Biochemist: The target is ubiquitin-related modifier 1 homolog from Mesangiospermae: MQLTLEFGGGLELLCDSVKSHNINVDPQDGEEQLTMKNLLSWVRTNVIKERPEMFMKGDSVRPGVLVLVNDTDWELSGQLETVLEEKDNVVFISTLHGG

The starting antibody Fv has heavy (HC) and light (LC) chains, each numbered sequentially: VH: EVQLVQSGAEVKKPGASVKVSCKASGYTFTRSYMHWVRQAPGQGLEWIGGILIVRGKPFYRRKFQGRVTMTADTSTSTVYMELSSLRSEDTAVYYCARGSIISPAYFDYWGQGTLVTVSS VL: DVQVTQSPSSLSASVGDRVTITCRSSQSTEYGLIENALSWYLHKPGKAPQLLIYEASNRESGVPDRFSGSGSGTDFTLTISSLQPEDFATYYCQQTSEESRTFGQGTKVEIK

Predicted starting complex, target first:
Amino acid sequence: MQLTLEFGGGLELLCDSVKSHNINVDPQDGEEQLTMKNLLSWVRTNVIKERPEMFMKGDSVRPGVLVLVNDTDWELSGQLETVLEEKDNVVFISTLHGG
Amino acid sequence: EVQLVQSGAEVKKPGASVKVSCKASGYTFTRSYMHWVRQAPGQGLEWIGGILIVRGKPFYRRKFQGRVTMTADTSTSTVYMELSSLRSEDTAVYYCARGSIISPAYFDYWGQGTLVTVSS
Amino acid sequence: DVQVTQSPSSLSASVGDRVTITCRSSQSTEYGLIENALSWYLHKPGKAPQLLIYEASNRESGVPDRFSGSGSGTDFTLTISSLQPEDFATYYCQQTSEESRTFGQGTKVEIK
Repeated sequence: MQLTLEFGGGLELLCDSVKSHNINVDPQDGEEQLTMKNLLSWVRTNVIKERPEMFMKGDSVRPGVLVLVNDTDWELSGQLETVLEEKDNVVFISTLHGG
Repeated sequence: EVQLVQSGAEVKKPGASVKVSCKASGYTFTRSYMHWVRQAPGQGLEWIGGILIVRGKPFYRRKFQGRVTMTADTSTSTVYMELSSLRSEDTAVYYCARGSIISPAYFDYWGQGTLVTVSS
Repeated sequence: DVQVTQSPSSLSASVGDRVTITCRSSQSTEYGLIENALSWYLHKPGKAPQLLIYEASNRESGVPDRFSGSGSGTDFTLTISSLQPEDFATYYCQQTSEESRTFGQGTKVEIK
């Protein structure tokens, strides 16, 4: 599955200052769908080069990180349970306005 | 091409309110913040506050807390700033200014400005 | 509140001159992971402000290379290497931190 990732608000500094990434990620063996939870695990391992605690807390993004899927807030699509599709655009933005 | 087009000049009396609009075009509206900055006659630029468009979440400079309200209408790509309990020192040109959610620390596009005059 | 002071408040210069404007913030300009969240704007009367430099030293697209920014922490500089007729304007630095966006008082660059 081909996806585009974007990082902003300084999160790009955690991945060599690269703001836009074209990636290929597949569902895990025995799963039919790629979820945001699966993607975040993959991103932590394969894209984040330093200070992963500034991006993630537990299995999710750190509080104050905005997540958009195709320009829509992931809260509208199920957060960690959001199902990703071919050529989806996923944006991670650090916001510092209380939250 | 990115454009921010503001509503026209306003003349108000002390104690009244003013609502200024800023219509955005040429970019994905929800991928932005919108800020408001004013310049009083003979003065520098002063930041008032902003709004995170995708969440409709405003944040205000403490000085303006309680007098300012910022809202966004994603169906019209328009941001509004309402300033209440106007005083003569609120006379200024008011600018809307965009911050990208990718690079939010600065204002890359500005509206043409709206003169608000408060006089008795 | 964060205080931002520019020097000088005004200057007179000729076309071709090198111009240097300094900006000092009372607090560090950190914005999340961004350590030098300071920007420079050009402003002419009756016009909207125009972004020149972001994150202390990065030139905005379409801005001529005679404009450069430098500095870190609380002390920053805008340099115009060879002043052009269109560069006579007021220049503002702007600090960004968690909940603060503070402009300097401005530096008016006038024709000598």

Structural biologist: All the structures and binding outcomes here are predictions, with no experiment behind them.

Biochemist: Does the mutant with HC R55->K, LC Y31->D and LC G32->S weaken or strengthen association with the target?

Structural biologist: It is predicted to do neither, so the starting design remains the incumbent. HC K55 preserves arginine's salt bridges to target D73 and E75. LC D31 gives up tyrosine's packing against target L96, which HC P104 now contacts, and LC S32 only grazes the target.

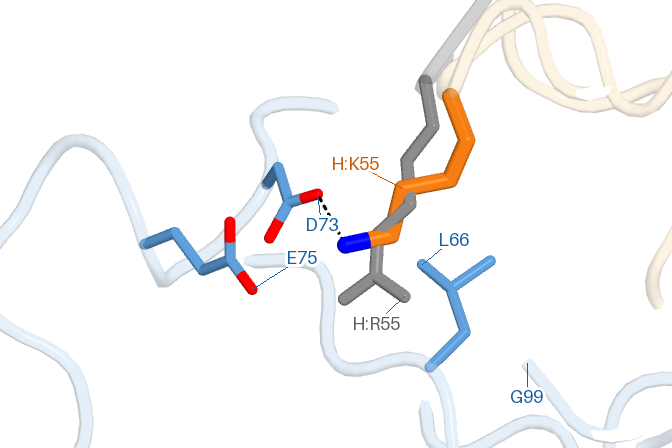
HC R55->K is shown with the old side chain gray, the new one orange, and target L66, D73, E75 and G99 blue. Here and below, any dashes link polar atoms that lie close in one sampled model; only those that persist from model to model count as bonds in the text.

Biochemist: Is LC R101->W harmful or helpful?

Structural biologist: Neither, the prediction suggests. A hydrogen bond to target H97 is exchanged for packing against target L96, apparently an even trade.

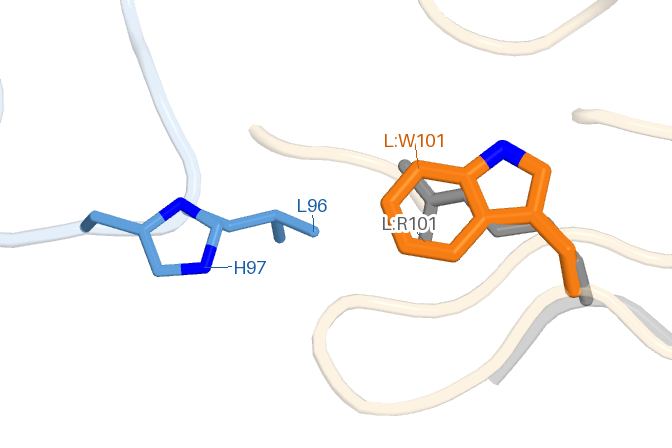
LC R101->W is shown with target L96 and H97.

Biochemist: How does binding shift, if at all, with HC I102->T, HC S103->Y and LC L33->V?

Structural biologist: Predicted binding shifts downward. HC T102 keeps the backbone hydrogen bond to target G9 but loses isoleucine's packing against target G8 and I93. LC V33 contacts target L13 instead of L11, while HC Y103 preserves the hydrogen bond to target K19. The smaller side chains may cover the nonpolar surface less well, though no swap is tested alone.

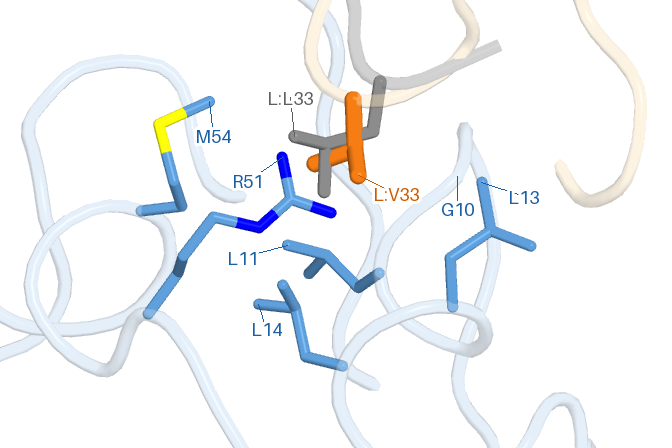
LC L33->V is shown with target G10, L11, L13, L14 and M54.

Biochemist: Are HC K57->E, HC I102->L and LC S97->N predicted to strengthen or weaken binding?

Structural biologist: They are predicted to strengthen it, and all three enter the incumbent. HC L102 stays against target G8 and bonded to G9, though it leaves K19 and I93. HC E57 loses lysine's hydrogen bond to the target H97 backbone, and LC N97 makes no lasting contact. Elsewhere, LC Y31 and LC E98 gain hydrogen bonds to the backbone of target L96 and G98, respectively. A better hold on the target's tail may explain the gain.

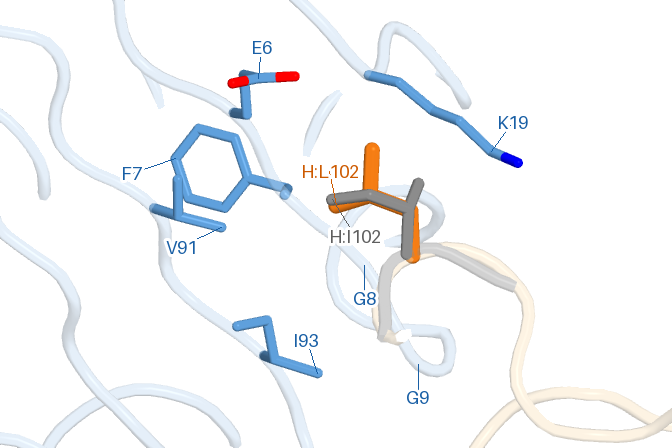
HC I102->L is shown with target E6, G8, G9, K19 and I93.

Biochemist: Does LC E98->G weaken or strengthen the association?

Structural biologist: It does neither in the model, so the incumbent stays. Glycine gives up the packing against target L96 and the backbone bond to target G98, which suggests those contacts are dispensable.

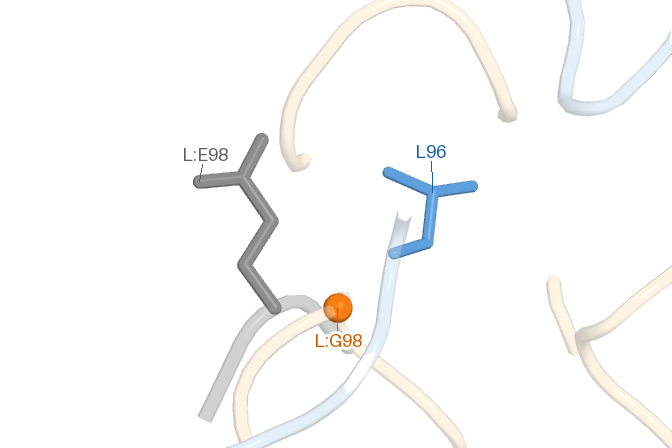
LC E98->G is shown with target L96.

Biochemist: Is combining HC F59->I, HC I101->R and LC E98->F harmful or helpful?

Structural biologist: Very harmful, by the prediction. The old residues rest against target H97, I93 and L96, respectively, but the mutant cannot be placed reliably, so there are no new contacts to read. Putting a charge against hydrophobic target I93 could be costly, though that is conjecture.

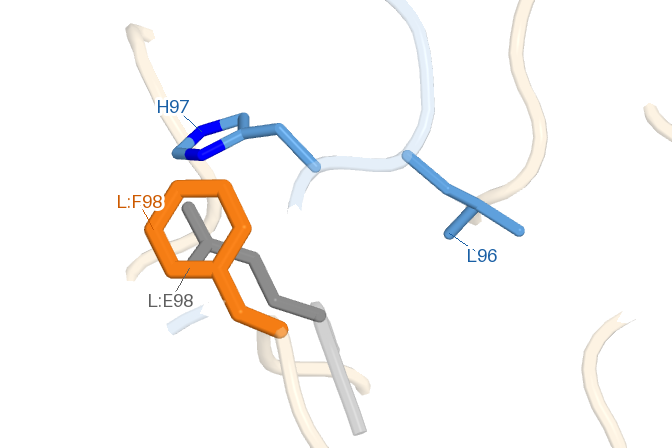
LC E98->F is shown with target L96 and H97.

Biochemist: Can you tell me how binding shifts, if at all, with HC R55->N, HC P104->T and LC Y31->W?

Structural biologist: It is computed to shift downward. The short, neutral HC N55 loses the packing against target L66 and the salt bridge to D73. HC T104 leaves target G9, and LC W31 loses tyrosine's hydrogen bond and packing with target L96. LC E55 gains a salt bridge to target K19 but also approaches the like charge of target E12. The blame could be shared.

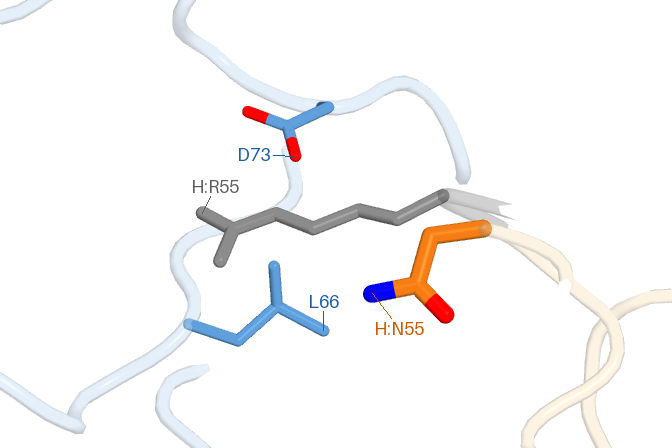
HC R55->N is shown with target L66 and D73.

Biochemist: Is the mutant with HC E57->K, HC L102->F and LC I34->G predicted to strengthen or weaken binding?

Structural biologist: Predicted to weaken it greatly. HC F102 keeps the backbone bond to target G9 but lies against target E6, V91 and I93 instead of G8, and HC S103 loses its bond to target K19. LC G34 has no side chain to cover target G10, and the restored HC K57 finds no stable partner. The ring may displace its loop while the glycine removes support nearby.

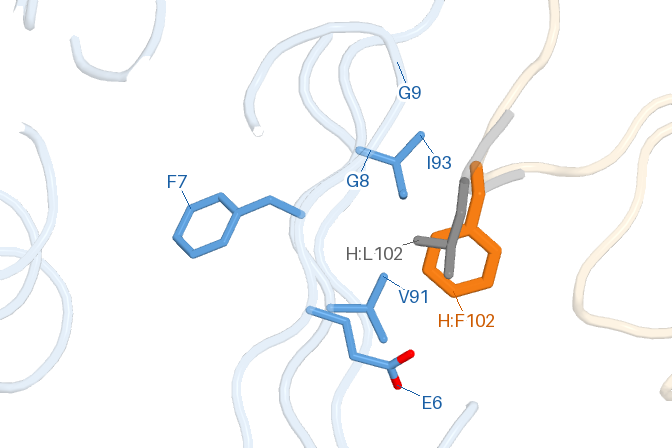
HC L102->F is shown with target E6, G8, G9, V91 and I93.

Biochemist: Do HC S100->D, LC E98->G and LC E99->D weaken or strengthen the association?

Structural biologist: They strengthen it in the model, and this mutant becomes the incumbent. LC D99 packs against and hydrogen-bonds to target H97, whereas glutamate only brushed the tail. HC D100 has no lasting contact, but neighboring HC I101 now reaches target L66. LC L33 gains a backbone bond to target G9, while LC Y31 releases target L96. Since LC E98->G alone changes little, the aspartates or the combination probably account for the gain.

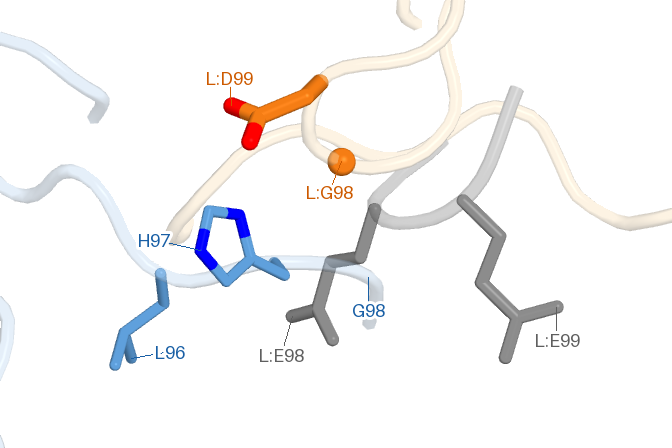
LC E98->G and LC E99->D are shown with target L96, H97 and G98.

Biochemist: Are LC Y31->H, LC L33->H and LC G98->S harmful or helpful?

Structural biologist: Very harmful, according to the prediction. LC H33 still meets target G10 and M54 but loses L11, L14 and the backbone bond to G9. The other swapped positions only skim the target before and after, so I suspect that polar histidine suits this hydrophobic patch poorly.

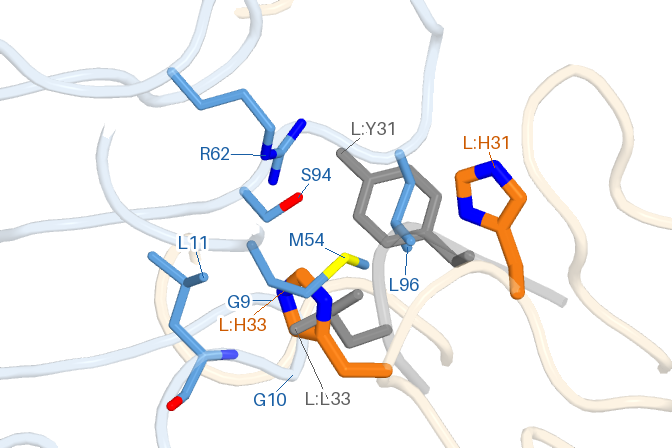
LC L33->H and LC Y31->H are shown with target G9, G10, L11, M54 and L96.

Biochemist: Does binding shift with HC R55->Q, LC E30->S and LC N97->D?

Structural biologist: Predicted binding hardly shifts, and the incumbent stays. HC Q55 replaces the salt bridges to target D73 and E75, and the packing against L66, with a hydrogen bond to D73. Neither new LC residue holds the target. A polar side chain long enough to reach target D73 may suffice, even without a charge.

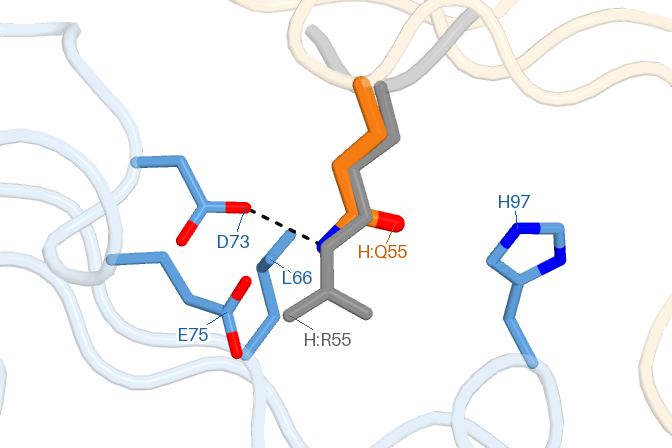
HC R55->Q is shown with target L66, D73 and E75.

Biochemist: Are HC V54->I, HC R55->L and LC E30->V predicted to strengthen or weaken binding?

Structural biologist: Predicted to weaken it. HC I54 contacts target L68 as valine does, and LC V30 has no steady partner. HC L55 lies against target D73, losing the salt bridges, and both it and HC L52 lose target L66. A plausible cost is that leucine, unlike lysine or glutamine, offers the acidic patch no polar partner.

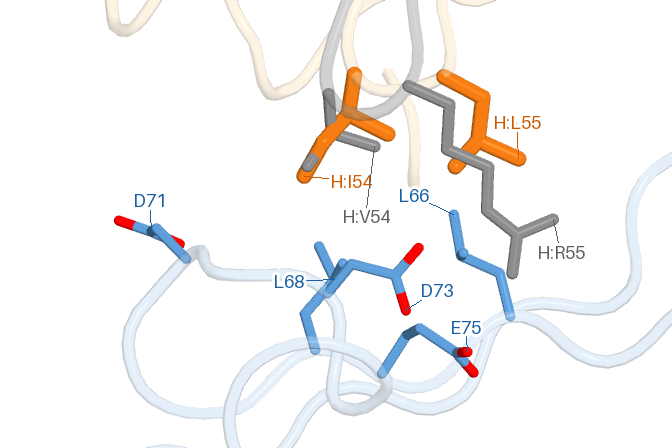
HC V54->I and HC R55->L are shown with target L66, L68, D73 and E75.

Biochemist: Does LC T96->V weaken or strengthen the association?

Structural biologist: It is predicted to strengthen it, and the swap joins the incumbent. Neither threonine nor valine makes lasting contact with the target, but LC G32 gains a backbone hydrogen bond to target G98. Replacing a hydroxyl with a methyl may settle the LC loops differently; the contacts do not reveal how.

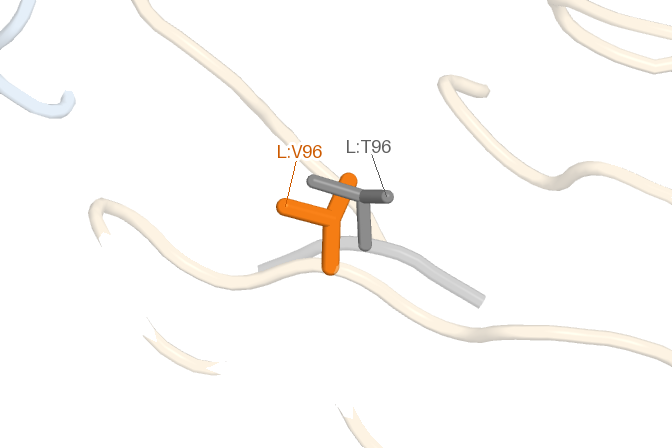
LC T96->V is shown with no target residue close enough to draw.

Biochemist: Is the mutant with HC T30->S, HC L102->Y and LC L33->F harmful or helpful?

Structural biologist: Severely harmful, the model suggests. HC S30 loses threonine's hydrogen bond to the target D71 backbone. HC Y102 gains a hydrogen bond to target E6 and contact with I93 but leaves G8. LC F33 keeps leucine's packing and adds target L13, yet loses the backbone bond to G9, and LC G32 loses its bond to target G98. The rings may add contact at the expense of backbone fit.

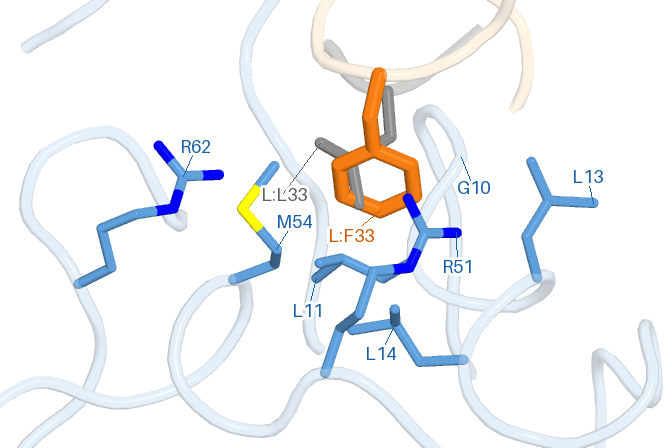
LC L33->F is shown with target G10, L11, L13, L14 and M54.

Biochemist: How does binding shift, if at all, with LC L33->Q?

Structural biologist: It shifts downward in the prediction. Glutamine keeps only target M54, losing G10, L11, L14 and the backbone bond to G9. As a lone swap, it is the clearest sign that this patch prefers a hydrophobic side chain.

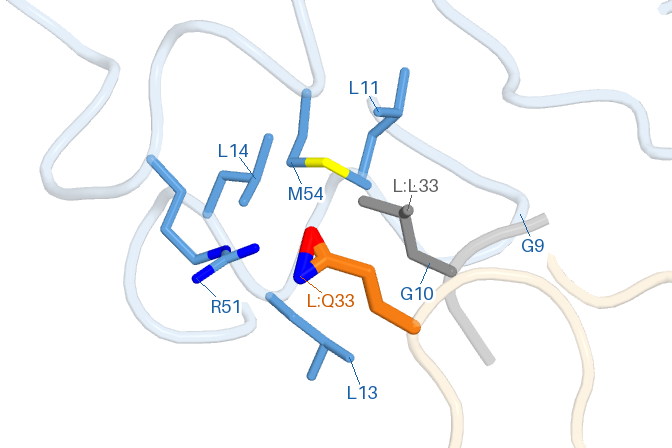
LC L33->Q is shown with target G9, G10, L11, L14 and M54.

Biochemist: Which design comes out best overall?

Structural biologist: The incumbent, carrying HC K57->E, S100->D and I102->L with LC T96->V, S97->N, E98->G and E99->D. Its interface is modelled with confidence, and its predicted binding is far better than the starting design's. Its sequence is: VH: EVQLVQSGAEVKKPGASVKVSCKASGYTFTRSYMHWVRQAPGQGLEWIGGILIVRGEPFYRRKFQGRVTMTADTSTSTVYMELSSLRSEDTAVYYCARGDILSPAYFDYWGQGTLVTVSS VL: DVQVTQSPSSLSASVGDRVTITCRSSQSTEYGLIENALSWYLHKPGKAPQLLIYEASNRESGVPDRFSGSGSGTDFTLTISSLQPEDFATYYCQQVNGDSRTFGQGTKVEIK

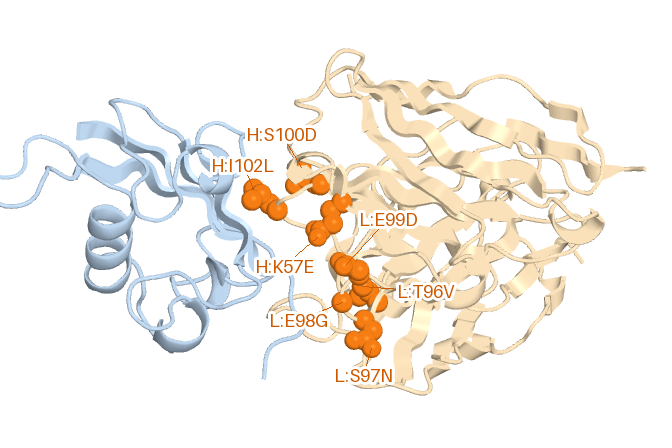
The whole final complex is shown with the target pale blue, the binder pale orange, and side chains that differ from the start as orange spheres.

Biochemist: What does this target want from a binder?

Structural biologist: The predictions favor medium-sized aliphatic side chains around target G8 to G10, where glycines allow a close backbone approach. HC L102 and LC L33 both form backbone bonds to target G9, and LC L33 also covers target L11, L14 and M54. Alongside them, LC I34 rests on target G9 and G10, and HC I101 on target L66 and I93.

Facing target D73 and E75, the predictions favor a long polar residue at HC 55: arginine, with lysine or glutamine apparently tolerated. HC R31 forms salt bridges with target E6 and D71, though no swap tests it. Contacts with the target's tail seem more interchangeable, and valine at LC 96 appears to help indirectly.

The predictions argue against glutamine at LC 33. With less certainty, since those swaps come in combinations, they also disfavor valine or rings there, threonine or aromatics at HC 102, asparagine or leucine at HC 55, arginine at HC 101 and glycine at LC 34.